# Fitting a helical minibinder to a fungal kinase-like protein

How can a small protein cover a patch of aromatic and aliphatic side chains while satisfying the polar groups scattered among them? That is the problem posed by this site on a kinase-like protein from Gigaspora margarita.

The target sequence, possibly a single domain: METFSTRVTNYHMHNCIDFDKIIEINSGGSGVIYKYECKCCKITKVLKCLRDGTQIQNFNSEVEILRIVQGHPNIITFYGVTEDPSNGHYFMILQYVDKDLRDYLKENFKNLQFVDKFRMAEEIAQGLWFLHTKNIVHGDLNSKNILVYNSQIKIIDFGMSKQINKVSTPLCSEIKGMPAYIDPQCFKDLKYDKKSDIFSLGVILWEVSGGQPPFKLLTSPAIFWNMQVLNEFREIPAENTPLQYIKLYKNCWDKDPSIRPEMSLIIKTLNELKNSSIFNV

The starting minibinder, 64 residues long: DLTEEFMDLLWRAYVAISKQPKKKKRYRKYVGKIAAKYDKSPPEERKKWLKKMQEFVEELEKKN

The two are predicted to dock like this:
């Protein structure tokens, strides 16, 4: 059995953590999130532990994806892995960011201009396109899995991610999350792919322009169930949203995956919108 | 959170029902009724509907 510490590329990280002083900041289905101050560099970092300690294969899978996707400004920074010597729990070490996109929009939306919204939308699309060039499907893209650090977008949470080098693999038994972001084709075929991520992006683009989460009503099991079965409801455009942007995200969330645009067209369109909003201020 | 657990069960139900094509429509209707009762119930009664959904989902997963 290989030891956890021999798999870590940065030996200094084992000595930089005081496990008696780590602070739990979130707990959910994907795992438990702690923050700590690194002794070596004094920077606050995140420790992510999977909830079920018997799932080392899931941990290793997420770590493998994280290593592949490093080196892009719109992807969360991954520092490595560590183990708490007192209990044997394994942790991913990640960049700390205290604000997700949903909270950022709630707090800042009234002060955002369209150039800001289009820039954020473009950064999200750039991060997603980077994943797709690596043949990685995110699998759980939503506004709570996007962080905002100094106004810069960071995509997080690769626990549902898959590298799709040869054959698409059904993941429906493992799909969790917010139903508004889930490609309706996944409910029919029990499969998802890059076009499924593009559907989720479409919902996020709508959310950025409107400042409200989809179905602010997502606390209702009955509404959730009807949406999944009927696959018919789409959110309406926010007031004063440019028509080109509306058309873009409606194409992204088309129920027919073949209508959904390629990432290159999405990014080109968002860049054009961003540049046009500068001229029309 | 009790509602988060219920949402997870609905997701599991959806997947499990998809593997039962002959009974799909009937099972979807049944799940919808339990979800509606959960929504209308005060918090102390919601555990009842959660348990009922959990039993249904687990039984259906065994048949698959």

All structures and outcomes here are computed predictions, and none has been measured. Each trial edits the template, meaning the best design so far, and only an improvement replaces it. Residues numbered up to 64 below are the binder's, and higher numbers are the target's.

## Helices 1 and 2 across the hydrophobic patch

Trial 1. Binder Met7 touches target Pro221 and Phe224, and Ala35 touches Pro221 and Ala222. Arg28 lies against Trp225 and Val229, with a backbone hydrogen bond to Trp225. What does Met7→Ala/Arg28→Tyr/Ala35→Leu do?

Result: Predicted binding is reduced. The variant cannot be placed reliably on the target, so contacts offer no explanation and no single edit can be blamed.

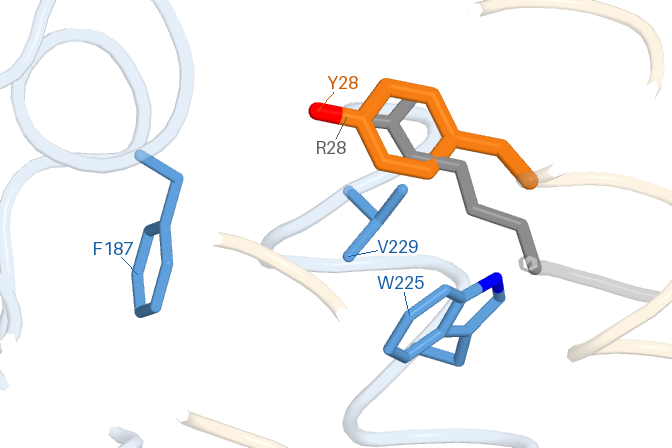
Arg28→Tyr near target Phe187, Trp225 and Val229, with the old side chain gray, the new one orange and target residues blue. Only one of the repeated predictions is pictured each time, with dashes for its possible hydrogen bonds; the description keeps to bonds found in a majority of the models.

Trial 2. Tyr14, on helix 1 with Met7, rests on target Phe187 and Trp225, while Met7 and Ala35 both meet Pro221. How does Met7→Leu/Tyr14→Ser/Ala35→Arg fare?

Result: It is inferior by the score, and its position on the target is uncertain. Losing a ring or crowding a charge into the interface could each contribute.

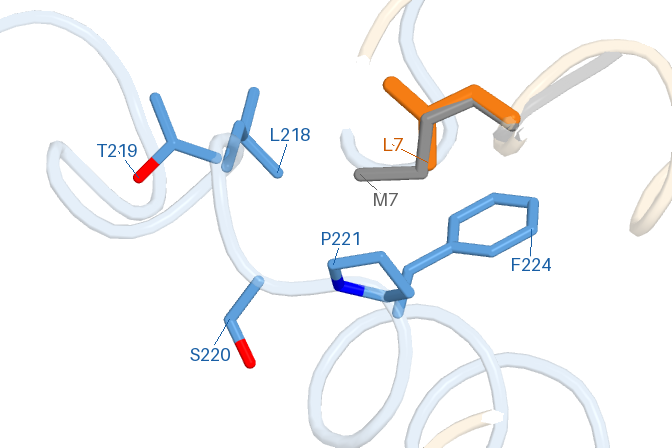
Met7→Leu, overlaid on the template's pose, near target Leu218, Pro221 and Phe224.

Trial 3. Binder Trp11 covers target Ile175, Ile182 and Phe187. What follows from Trp11→Met alone?

Result: Predicted binding is essentially unchanged, and the template keeps Trp11. Methionine meets Pro179 and Phe224 instead, apparently trading one hydrophobic contact surface for a comparable one.

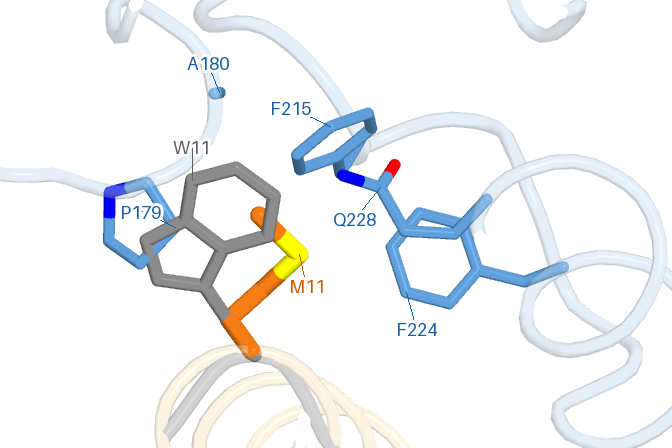
Trp11→Met, with the old binder overlaid on the new pose, near target Pro179 and Phe224.

Trial 4. Binder Leu10 sits against Pro221, Phe224 and Trp225, sharing the last with Tyr14. Asp39, on helix 2, hydrogen-bonds to Ser220 and the backbone of Ala222. What about Leu10→Phe/Tyr14→Met/Asp39→Val?

Result: The combination is predicted to be harmful, and no dependable binding geometry emerges. Valine cannot make aspartate's side-chain hydrogen bonds, though the other edits may also matter.

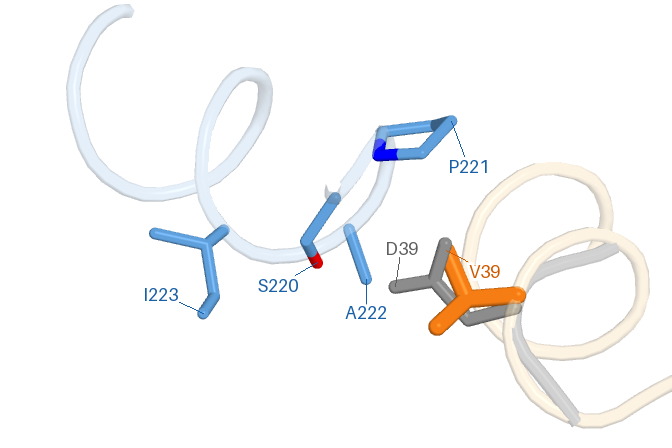
Asp39→Val, overlaid on the template's pose, beside target Ser220 through Ile223.

Trial 5. Binder Ile17 touches Trp225, while Ser18 has no lasting target contact. Does Ile17→Val/Ser18→Asn make a difference?

Result: The pair is about level by the score and is not kept. Val17 falls short of the target, but Ala13 now meets Trp225, perhaps compensating. Asn18 only grazes Phe187.

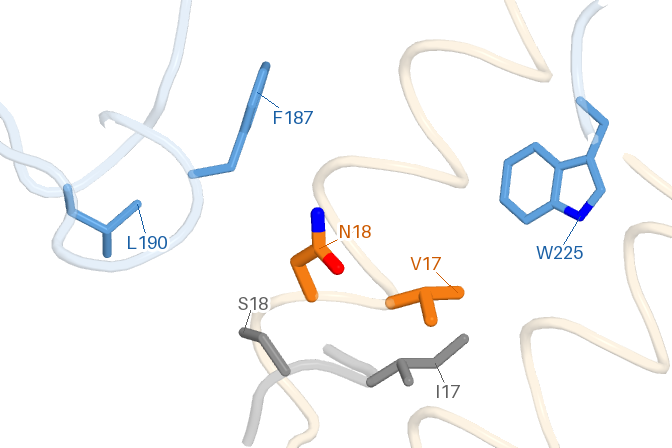
Ile17→Val/Ser18→Asn near target Phe187, Leu190 and Trp225.

Trial 6. Binder Thr3 touches Pro221, Trp11 lies on Ile175, Ile182 and Phe187, and Arg28 meets Trp225 and Val229. What comes of Thr3→Val/Trp11→Met/Arg28→Gln?

Result: Predicted binding is greatly improved, and all three edits enter the template. Val3 rests on Thr219, Met11 fits against Ile182, Phe187 and Phe224, and Gln28 preserves arginine's contacts, including the backbone hydrogen bond. The unedited Met7 gains Pro179 and Ser220, suggesting that helix 1 seats more closely. Trp11→Met alone was neutral, so the gain seems to need one or both of the other edits, possibly acting with it.

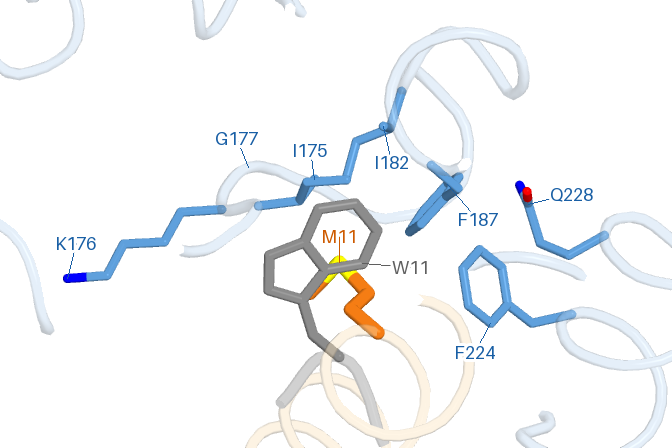
Trp11→Met among target Ile175, Ile182, Phe187 and Phe224.

## Along helix 1

Trial 7. Binder Ser18 still has no regular partner on the target. What does Ser18→Ala bring?

Result: The edit is predicted to be harmless, but Ser18 stays. Alanine does not engage the target either, and Ile17 loses its contact with Trp225 at no evident cost.

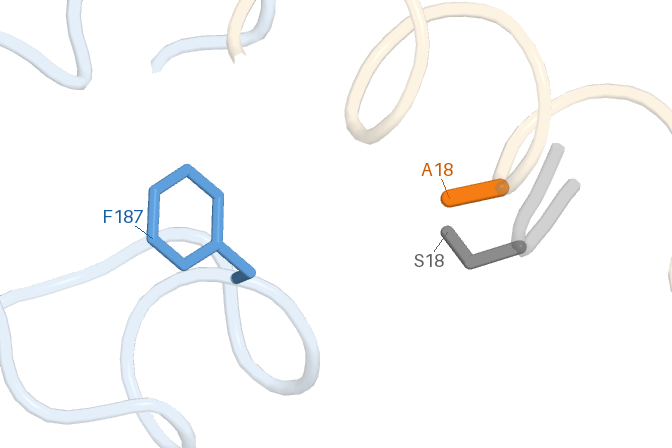
Ser18→Ala near target Phe187.

Trial 8. Binder Phe6 leans on Pro221, whereas Trp49, on helix 3, makes no consistent target contact. How does Phe6→Met/Trp49→Tyr compare?

Result: This variant is superior by the score and becomes the template. Met6 still touches Pro221, and Tyr49 stays out of the interface. The contacts do not explain the gain, and neither edit can be credited alone.

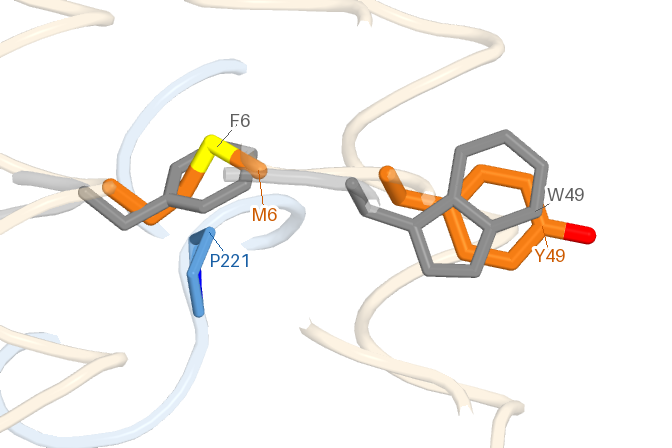
Phe6→Met/Trp49→Tyr, shown with target Pro221.

Trial 9. In the current template, Tyr14 spreads over target Phe187, Lys188, Trp225, Gln228 and Val229. What happens with Tyr14→Leu?

Result: The edit is predicted to be helpful and is carried forward. Leu14 keeps only Phe187, Trp225 and Gln228, but Met7 gains Thr219 and Val15 gains Ile175. A hydrophobic side chain less bulky than tyrosine may let the rest of the helix settle.

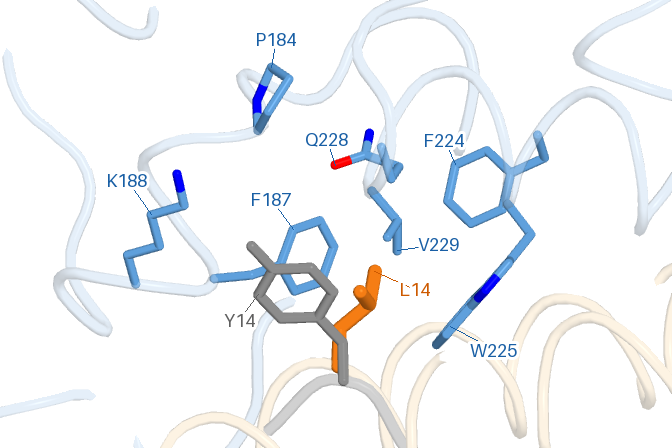
Tyr14→Leu among target Phe187, Lys188, Trp225, Gln228 and Val229.

## Around target Ser220

Trial 10. Binder Val31 touches Trp225, and Asp39 holds its hydrogen bonds to Ser220 and the Ala222 backbone. What is the effect of Val31→Met/Asp39→Ile?

Result: Predicted binding is sharply reduced, with no trustworthy placement of the binder. Lost hydrogen bonds are a plausible cause, although the longer Met31 could also crowd Trp225.

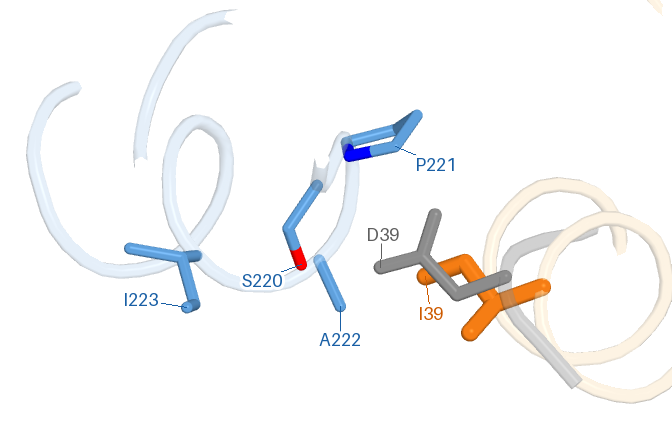
Asp39→Ile beside target Ser220 through Ile223.

Trial 11. Binder Tyr38 lies on Pro221, between the target residues that Asp39 bonds to. Where does Tyr38→Phe/Asp39→Phe lead?

Result: The variant is far inferior by the score. Phe38 retains Pro221 and Phe39 touches Ser220 and Ala222, but the hydrogen bonds vanish, and Ile17 slips off Trp225. Nonpolar contact probably cannot replace aspartate's polar interactions, though the edits are not separated here.

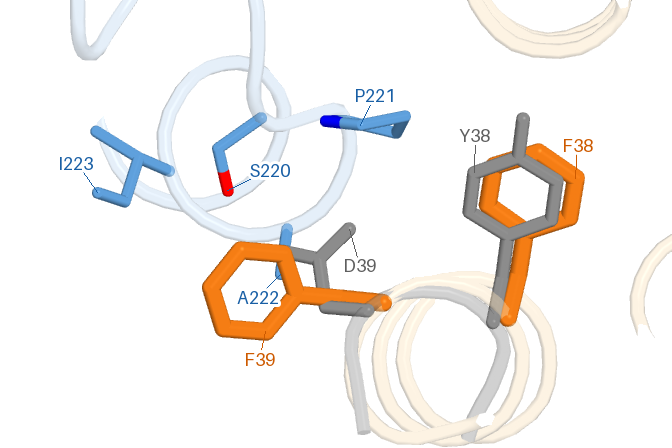
Tyr38→Phe/Asp39→Phe beside target Ser220, Pro221 and Ala222.

Trial 12. Binder Met7 now nestles among Pro179, Leu218, Thr219, Ser220, Pro221 and Phe224. How does the design respond to Met7→Lys?

Result: The edit is predicted to be very harmful. Lys7 hydrogen-bonds to the Leu218 backbone but otherwise keeps only Phe224, and Val15 loses Leu190. The new bond likely cannot repay the lost packing and the cost of drawing a charge out of water.

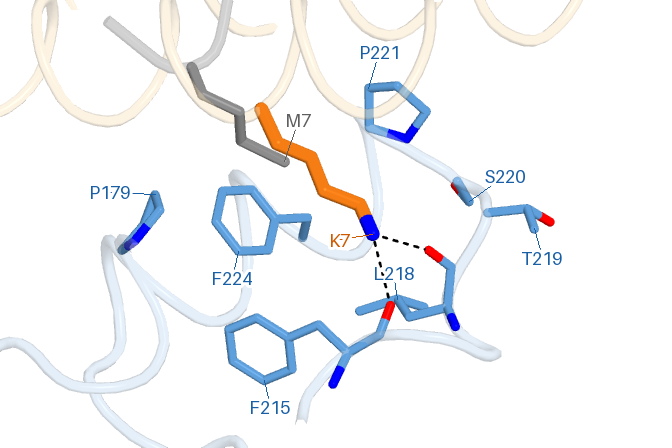
Met7→Lys among target Pro179, Leu218, Pro221 and Phe224.

## Along the target helix bearing Pro221 and Trp225

Trial 13. Binder Leu14 contacts Phe187, Trp225 and Gln228. What does Leu14→Met do?

Result: Predicted binding is about unchanged, so Leu14 remains. Methionine adds Phe224 and Val229, but Trp225 loses its contacts with Ala13 and Ile17 and its hydrogen bond with the Gln28 backbone. Gains and losses appear to cancel.

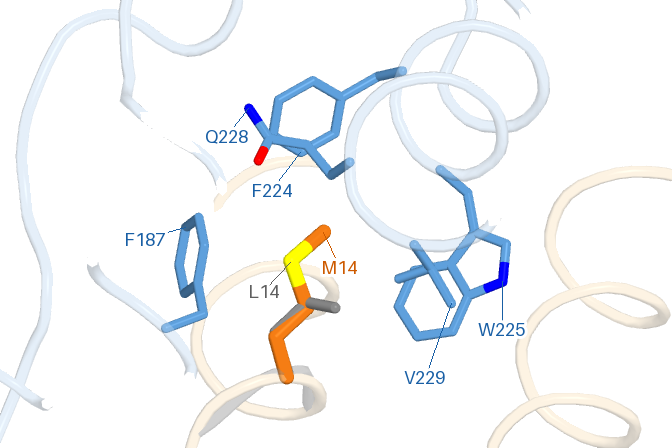
Leu14→Met among target Phe187, Phe224, Trp225, Gln228 and Val229.

Trial 14. Binder Asp39 bonds to Ser220 and the Ala222 backbone where this target helix begins. How does Asp39→Asn, similar in shape but uncharged, perform?

Result: It is inferior by the score. Asparagine makes the same contacts and hydrogen bonds, which points to charge as the likely difference. A carboxylate generally suits the exposed backbone NH groups and partial positive charge at the start of a helix.

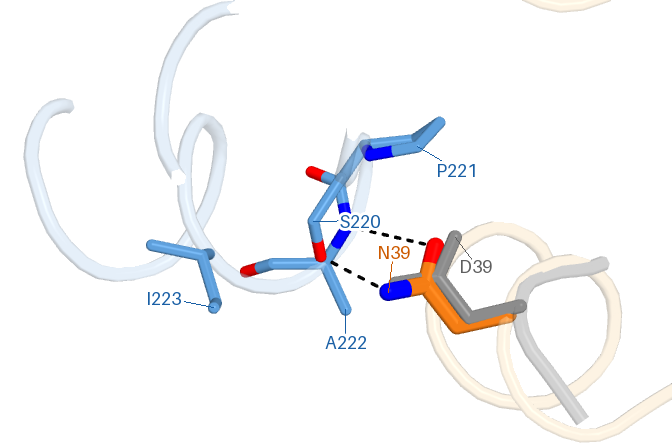
Asp39→Asn beside target Ser220 through Ile223.

Trial 15. Binder Lys19 just brushes Leu190, and Ala35 sits on Pro221. What follows from Lys19→His/Ala35→Val?

Result: The pair is predicted to be harmless and is not adopted. His19 remains marginal, Val35 adds Ala222 and Trp225, and Val3 gains Pro221. Meanwhile Met7 loses Thr219, Ile17 loses Trp225, and Gln28 loses its backbone hydrogen bond. The added bulk may shift the binder without improving its fit.

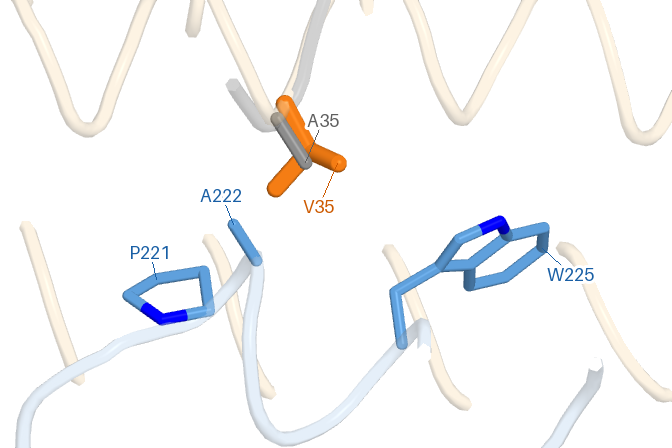
Ala35→Val near target Pro221, Ala222 and Trp225.

Trial 16. The ring of binder Tyr38 rests against Pro221. Does Tyr38→His matter?

Result: Predicted binding is roughly unchanged, and Tyr38 stays. Histidine touches the same proline, suggesting that a smaller ring can serve here.

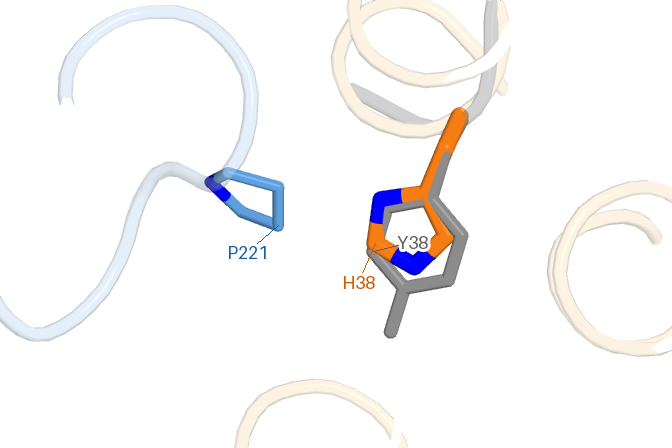
Tyr38→His beside target Pro221.

## The whole interface

The best design is the template from trial 9, carrying Thr3→Val/Phe6→Met/Trp11→Met/Tyr14→Leu/Arg28→Gln/Trp49→Tyr. It is far superior to the start by the score, and its interface is predicted with confidence.

Its sequence: DLVEEMMDLLMRALVAISKQPKKKKRYQKYVGKIAAKYDKSPPEERKKYLKKMQEFVEELEKKN

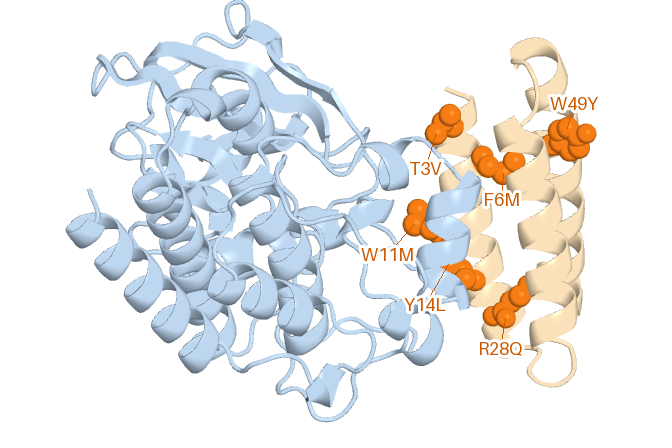
The final complex, with the target pale blue, the binder pale orange and side chains that differ from the start as orange spheres.

The predictions favor a largely aliphatic face on helix 1, laid across target Phe187, Pro221, Phe224 and Trp225. Met7, Leu10, Met11 and Leu14 form its center. At position 14, leucine is preferred to tyrosine, and methionine does about as well as leucine. Val3, Met6, Gln28 and Tyr49 are supported only as parts of combined edits, as is any benefit from Met11.

On helix 2, the favored design places Gln28 and Val31 against Trp225, a small side chain at 35 and a ring at 38 against Pro221, and a negatively charged hydrogen-bond acceptor, Asp39, at Ser220 and Ala222. Edge positions 17 to 19 tolerate the edits tried.

The predictions argue against lysine at position 7 and against giving up aspartate at 39, since every variant lacking it fares worse, even with asparagine. They also caution against judging a side chain by its own contacts, because extra reach at one position can cost contacts elsewhere.